# Side-chain changes in a nanobody designed against acylphosphatase

The target was acylphosphatase, a small enzyme that hydrolyzes acyl phosphates, and the binder was a 122-residue nanobody.

Target sequence: MGLKQVQIFVRGRVQGVFFRASTQRESRRLGLSGWVRNRPDGGVEILAEGEEDQLKELASWAHRGPSAARVERVDVRWRSFSGDYFDFRIVE

Starting nanobody: QVQLVESGGGLVQPGGSLRLSCAASGRTLSISSSYRMAWFRQAPGQGLEAVATIFWTGGSIYYADSVKGRFTISRDNSKNTLYLQMNSLRAEDTAVYYCAAVVLTPESQYYWGQGTLVTVSS

Predicted structure:
Amino acid sequence: MGLKQVQIFVRGRVQGVFFRASTQRESRRLGLSGWVRNRPDGGVEILAEGEEDQLKELASWAHRGPSAARVERVDVRWRSFSGDYFDFRIVE
Amino acid sequence: QVQLVESGGGLVQPGGSLRLSCAASGRTLSISSSYRMAWFRQAPGQGLEAVATIFWTGGSIYYADSVKGRFTISRDNSKNTLYLQMNSLRAEDTAVYYCAAVVLTPESQYYWGQGTLVTVSS
Repeated sequence: MGLKQVQIFVRGRVQGVFFRASTQRESRRLGLSGWVRNRPDGGVEILAEGEEDQLKELASWAHRGPSAARVERVDVRWRSFSGDYFDFRIVE
Repeated sequence: QVQLVESGGGLVQPGGSLRLSCAASGRTLSISSSYRMAWFRQAPGQGLEAVATIFWTGGSIYYADSVKGRFTISRDNSKNTLYLQMNSLRAEDTAVYYCAAVVLTPESQYYWGQGTLVTVSS
């Protein structure tokens, strides 16, 4: 197990339901860095990096999301750790 | 509140070694808290570059490609101190080196030192 980066695409009724704020809180609790944004297509995109076990936990959480969300699909793509992020931010 | 103070910088010839220290003072970080500590550097006219990061207590370690095999990050929890052993120093390692910490809570708190200058020159 080691450091990884993951890109997560969340589809469904996931904008306007506090998904981004909830992702930031969850990522910080898990010790992960990166960002989250709303996409023009109505989805949510997450880029996260840190320890692999914690990234898997974030991806599992993203299948549920906050209580107001209805998550229909989660696509997860694994990548090499970049070291570019020290915090987890909501971006545009 | 946590204060970070770096030391150990200075002037060194290419091929030399330095050991940087970062003492954390104030509130003691508990082993049950999620946290991350890192060394960053900033060369003249450039942005901050992450040099090395240690995740959780004794967990995963990251090194920038430019320093792998030459630098070693370590932490002494009993002294609340982070170290960076820098070997085989090169001119391009010249920079101000910053110690940083994040204590992972729902509202994550970030701490930065004031920096210590490392100059590698003949």

The site on the target combined a loop running from F81 to D87, a helix end and adjoining loop from R28 to S33, and nearby L3 and E51. It offered aromatic rings, charged side chains and exposed backbone. Residues are numbered sequentially along each chain, without an antibody numbering scheme.

All structures and effects on binding described here were computed, and none was tested by experiment. Each mutant was made from, and compared with, the best design up to that point, called the baseline.

1. V102M, in CDR3, ranked far higher than the starting design and became the baseline. Valine had touched only target F86, whereas the longer, flexible methionine also reached G31, probably filling the space better. Binder Y35 gained contact with target G31 and a hydrogen bond to E51, and binder R36 moved its backbone bonding from target G31 and F86 to Y85.

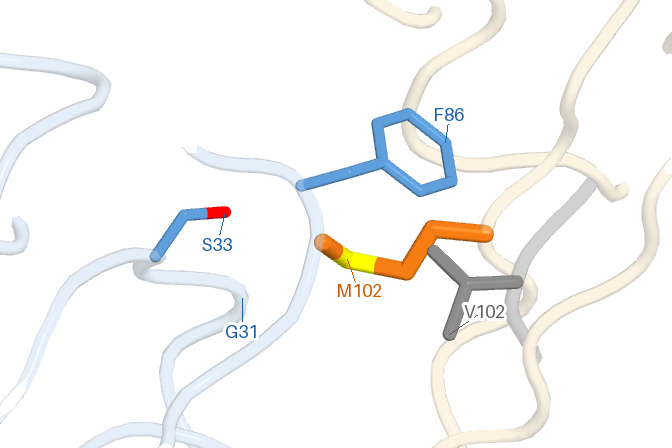
V102M, with the old side chain in gray, the new one in orange, and target G31, S33 and F86 in blue. Dashes in these pictures mark polar contacts in a single prediction; the text follows the consensus of the predictions, so the two can differ.

2. A38W, in CDR1, was predicted to be very harmful and was discarded. The alanine methyl had rested against target F86, and with tryptophan the complex could not be modeled reliably. There was probably no room for so large a ring.

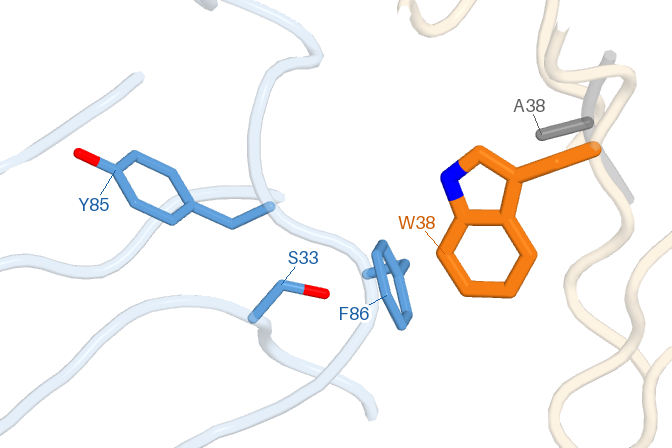
A38W beside target S33, Y85 and F86.

3. F55H, in CDR2, ranked far lower, so phenylalanine stayed. Both rings lay against target L3 and E51, but the smaller, more polar histidine was probably a poorer partner for leucine. Among other shifts, target E51 lost its hydrogen bond with binder Y35 and gained one with binder S60.

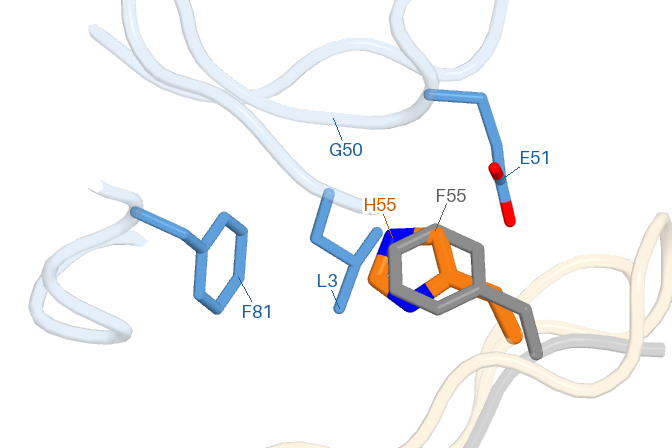
F55H with target L3, G50, E51 and F81.

4. The CDR1 change Y35N was computed to be unfavorable and was not kept. Asparagine still touched target G31 but lost tyrosine's hydrogen bond to E51. Although an amide can form such bonds, this one was presumably too short to span the gap.

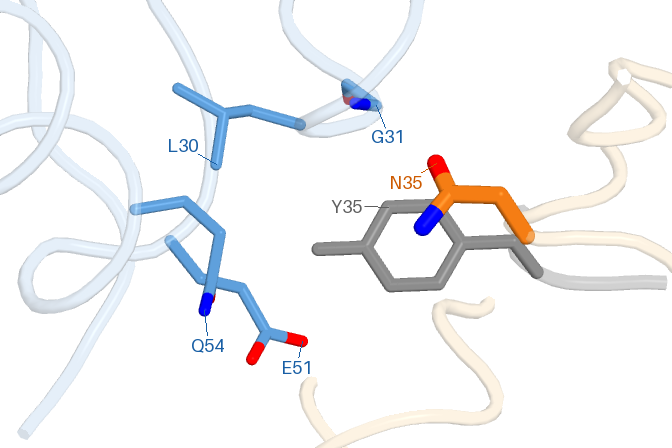
Y35N near target L30, G31, E51 and Q54.

5. M102R ranked far lower, leaving methionine in CDR3. Arginine preserved the contacts with target G31 and F86 and added hydrogen bonds to the backbone of R28 and L32. Partly burying a charge may have cost more than those bonds returned.

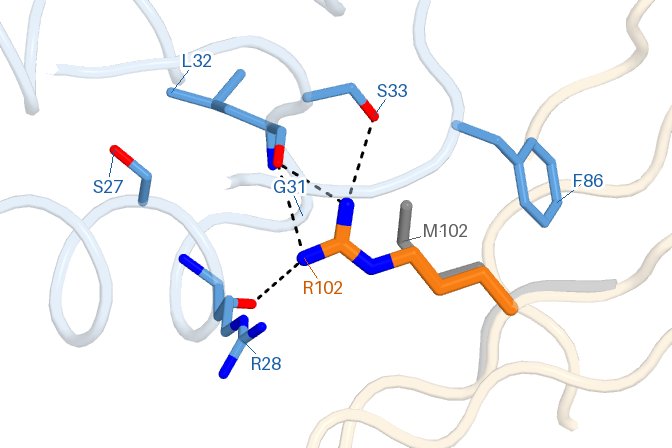
M102R among target R28, G31, L32 and F86.

6. Y110F, in CDR3, was predicted to be strongly harmful and was dropped. The ring still lay against target F86 and D87, and only the hydroxyl was gone. The contacts did not explain so large a loss.

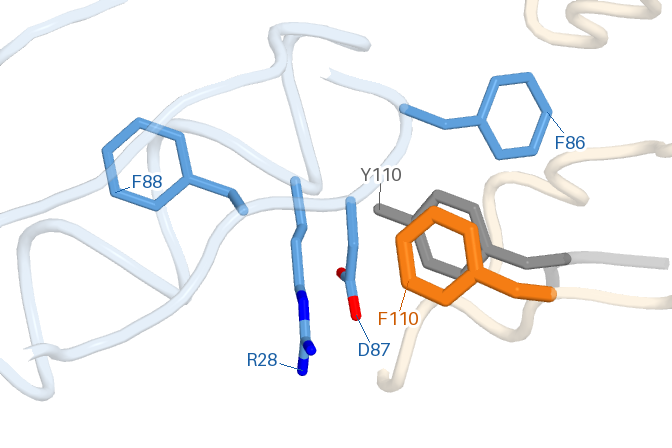
Y110F beside target R28, F86, D87 and F88.

7. E107T, in CDR3, was predicted to be helpful and joined V102M in the baseline. Neither residue made lasting contact with the target, so the effect was probably indirect, perhaps through loop shape or the removed charge. Binder Q109 replaced S108 in touching target R28 and hydrogen bonding to its backbone, while binder T53 met target F81.

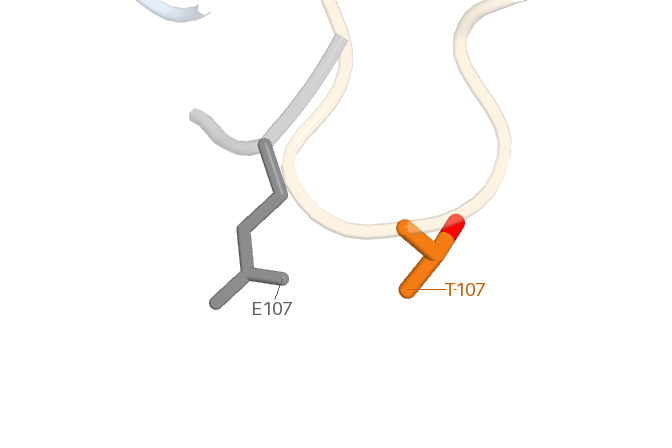
E107T, with the old binder laid onto the new pose and no target residue close enough to draw.

8. Y110R ranked lower than the new baseline and was set aside. Arginine stayed against target F86 and D87 and added hydrogen bonds to the backbone of L32 and F86, but binder Q109 lost its bond to target R28. The flexible chain may have been an imperfect substitute for a flat ring.

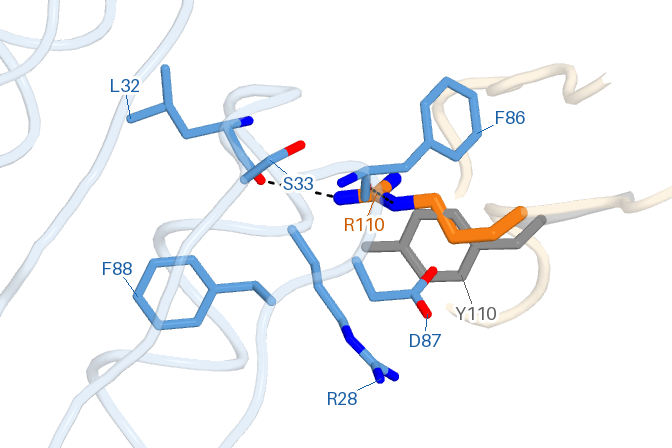
Y110R among target R28, L32, F86 and D87.

9. L29V, in CDR1, was predicted to be harmless, ranking about level with the baseline, which kept its leucine. Neither side chain engaged the target consistently, which probably explained why this conservative swap mattered little.

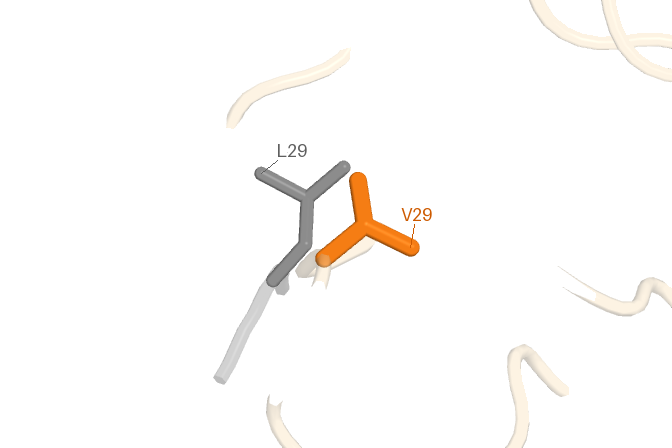
L29V, with no target residue near enough to be shown.

10. Q109E, in CDR3, was computed to be highly unfavorable and was rejected. Glutamine had touched target R28 and bonded to its backbone, whereas glutamate held no lasting contact, and binder S108 took over again. Opposite charges might have seemed a good match, but glutamate lacks the amide hydrogen that a backbone carbonyl could accept, a plausible reason for the loss.

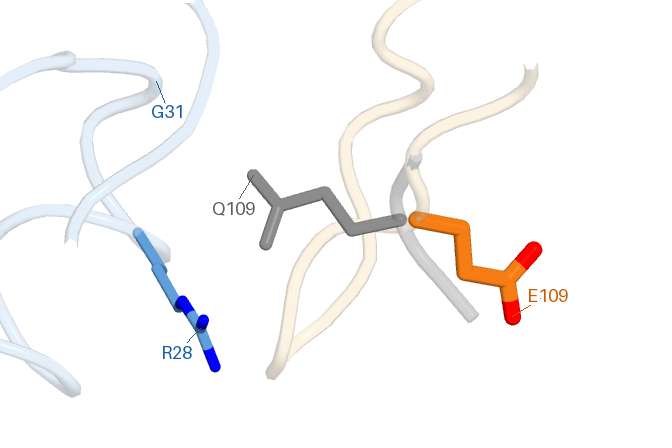
Q109E near target R28 and G31.

11. With T53I in CDR2, the design ranked far lower, and threonine remained. Isoleucine still touched target F81, yet binder R36 lost its bond to target Y85, and binder Q109 gave up target R28 to binder S108. The extra bulk or missing hydroxyl may have shifted how the nanobody sat.

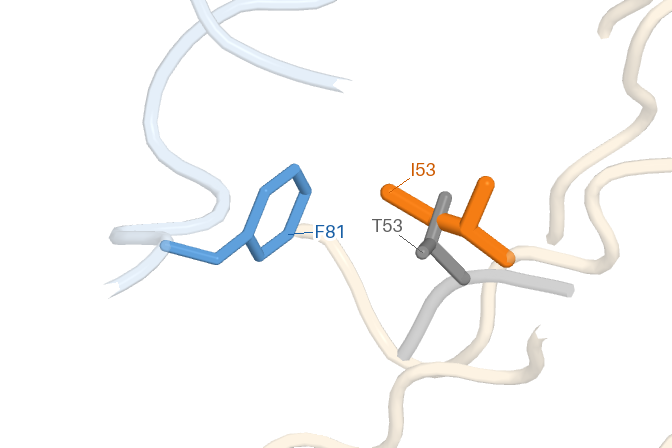
T53I beside target F81.

12. M102V, restoring the original residue, was predicted to be very harmful, so methionine was retained. Valine touched target F86 but no longer G31, and the bonds from binder Y35 to target E51 and binder R36 to target Y85 disappeared. This largely mirrored the first mutant, suggesting that methionine's reach still mattered with T107 present.

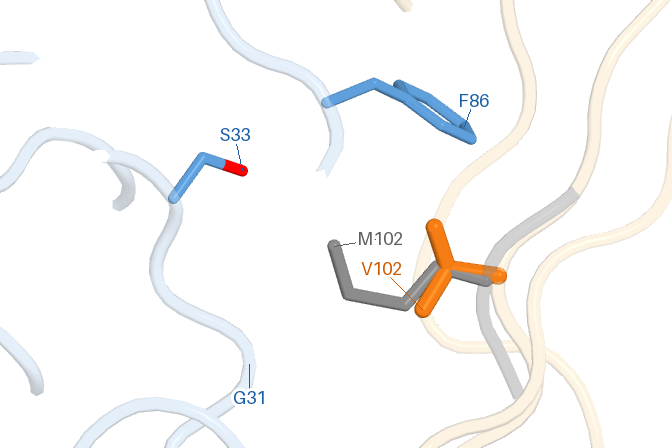
M102V with target G31, S33 and F86.

13. Y110H was computed to be unfavorable and was not adopted. Histidine kept contact with target F86 and D87 and bonded to the F86 backbone, while binder Q109 let go of target R28. Histidine and arginine both cost less than phenylalanine had, hinting that polarity mattered here, although phenylalanine was compared with an earlier baseline.

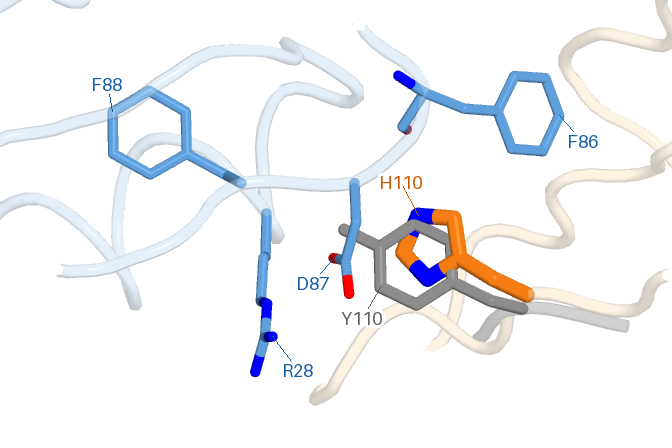
Y110H near target R28, F86, D87 and F88.

14. A100G, in CDR3, ranked far lower and was discarded. Alanine's methyl had sat against target F86, which glycine only grazed. Binder T53 and Q109 also lost their target contacts. Removing the methyl probably left a gap beside the ring and may have loosened the loop.

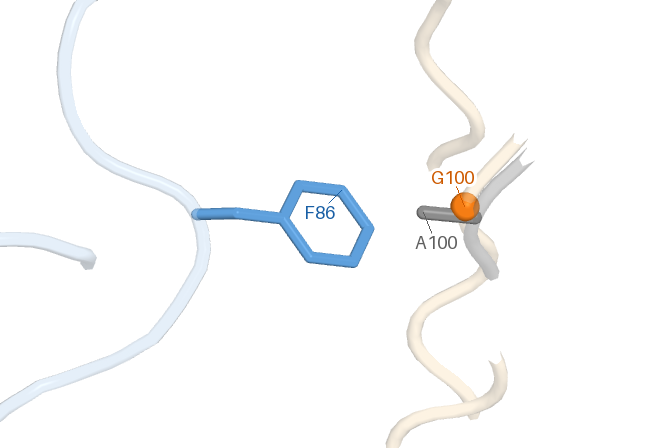
A100G beside target F86.

15. Y35W was predicted to be strongly harmful, and the baseline stood. Tyrosine had lain against target G31 and E51 and hydrogen bonded to the latter, whereas tryptophan found no steady partner. Its larger ring probably fitted poorly, and binder R36 and Q109 lost bonds to the target backbone too.

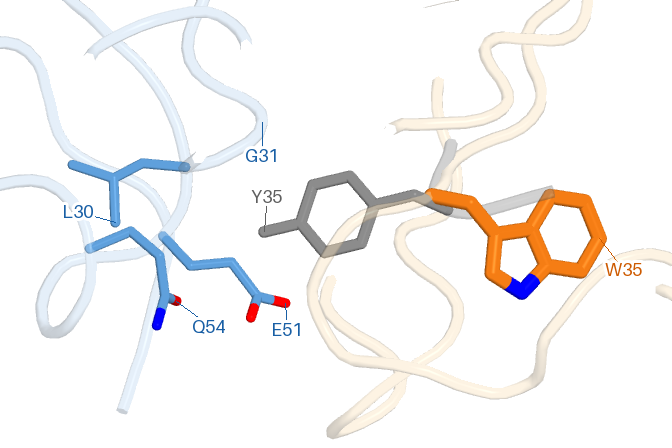
Y35W with target L30, G31, E51 and Q54.

16. T53Y was computed to be highly unfavorable and was not carried forward. Tyrosine reached beyond target F81 to G83 and F86 and bonded to the G83 backbone, but binder Q109 lost hold of target R28. As with isoleucine, a larger residue here seemed to disturb the fit elsewhere, despite the added local contacts.

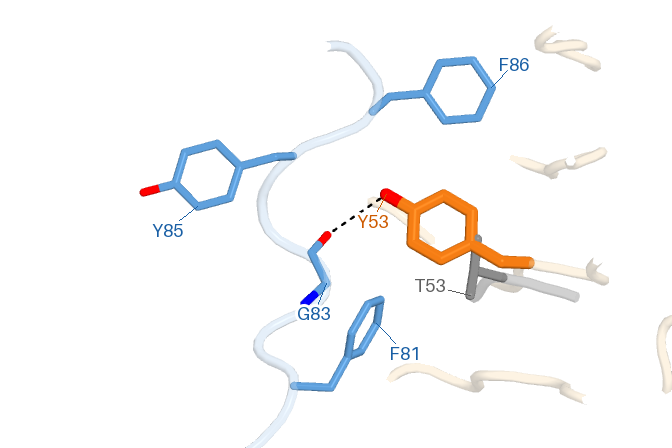
T53Y among target F81, G83, Y85 and F86.

17. Y35F ranked far lower and was dropped. Phenylalanine touched target L30 and G31 but, lacking the hydroxyl, could not bond to E51. Binder T53 and Q109 also came away from the target. Because the ring was preserved, this mutant pointed to the hydroxyl as an important part of tyrosine's contribution.

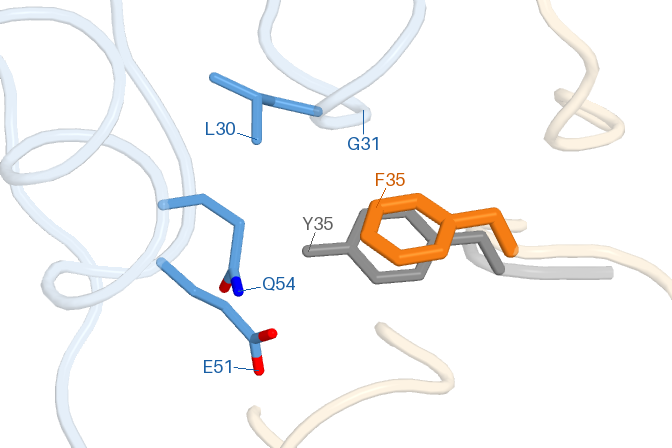
Y35F near target L30, G31, E51 and Q54.

18. Y35R was predicted to be very harmful, so tyrosine stayed. Arginine bonded to the backbone of target L30 instead of pairing with E51, and the contact with G31 vanished. Every replacement tried here had lost the E51 bond, suggesting a need for tyrosine's particular length and geometry.

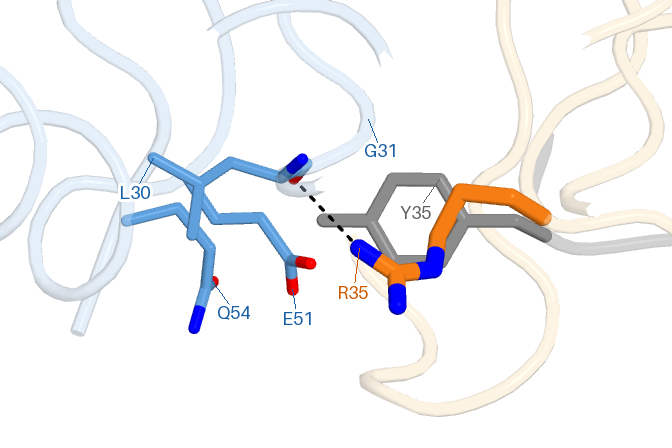
Y35R beside target L30, G31, E51 and Q54.

19. R36L, in CDR1, ranked far lower and was rejected. Arginine had lain against target F86 while hydrogen bonding to S33 and the Y85 backbone. With leucine, no dependable bound arrangement emerged, probably because its shorter, nonpolar side chain could not supply those bonds.

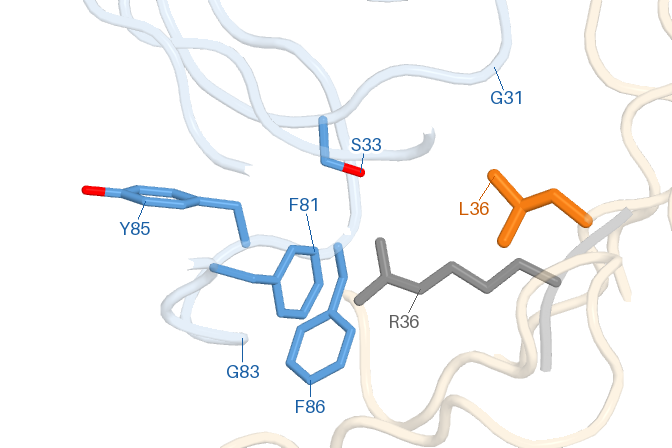
R36L among target G31, S33, Y85 and F86.

The best design was V102M/E107T, which ranked far higher than the starting nanobody and had a confidently predicted interface.

Final sequence: QVQLVESGGGLVQPGGSLRLSCAASGRTLSISSSYRMAWFRQAPGQGLEAVATIFWTGGSIYYADSVKGRFTISRDNSKNTLYLQMNSLRAEDTAVYYCAAMVLTPTSQYYWGQGTLVTVSS

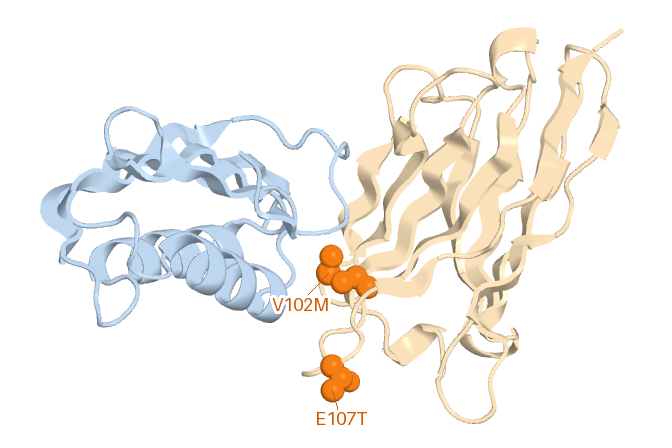
The whole final complex, with the target in pale blue, the binder in pale orange, and the V102M/E107T side chains as orange spheres.

The predictions favored a binder that surrounded target F86 closely. Binder A38 and A100 supplied small methyl groups, Y110 and framework F40 and W112 supplied rings, and M102 offered a long, uncharged chain that also reached target G31. At position 110, tyrosine's combination of ring and hydroxyl outranked every alternative tried.

Around that core, the models favored well-placed hydrogen bonds: binder Y35 to target E51, binder R36 to target S33 and the Y85 backbone, and binder Q109 to the target R28 backbone. Beside target F81, they preferred compact threonine at binder position 53 and nonpolar phenylalanine at 55. Binder Y62 also covered target F81 to G83, but was never varied. Away from direct contact, threonine was preferred to glutamate at 107.

The predictions argued against added bulk at binder positions 38 and 53, shorter side chains at 100 and 102, arginine at 102, glutamate at 109, and removing the polar tips of Y35, R36 or Y110. Extra hydrogen bonds alone were a poor guide, since several mutants gained them and still ranked lower.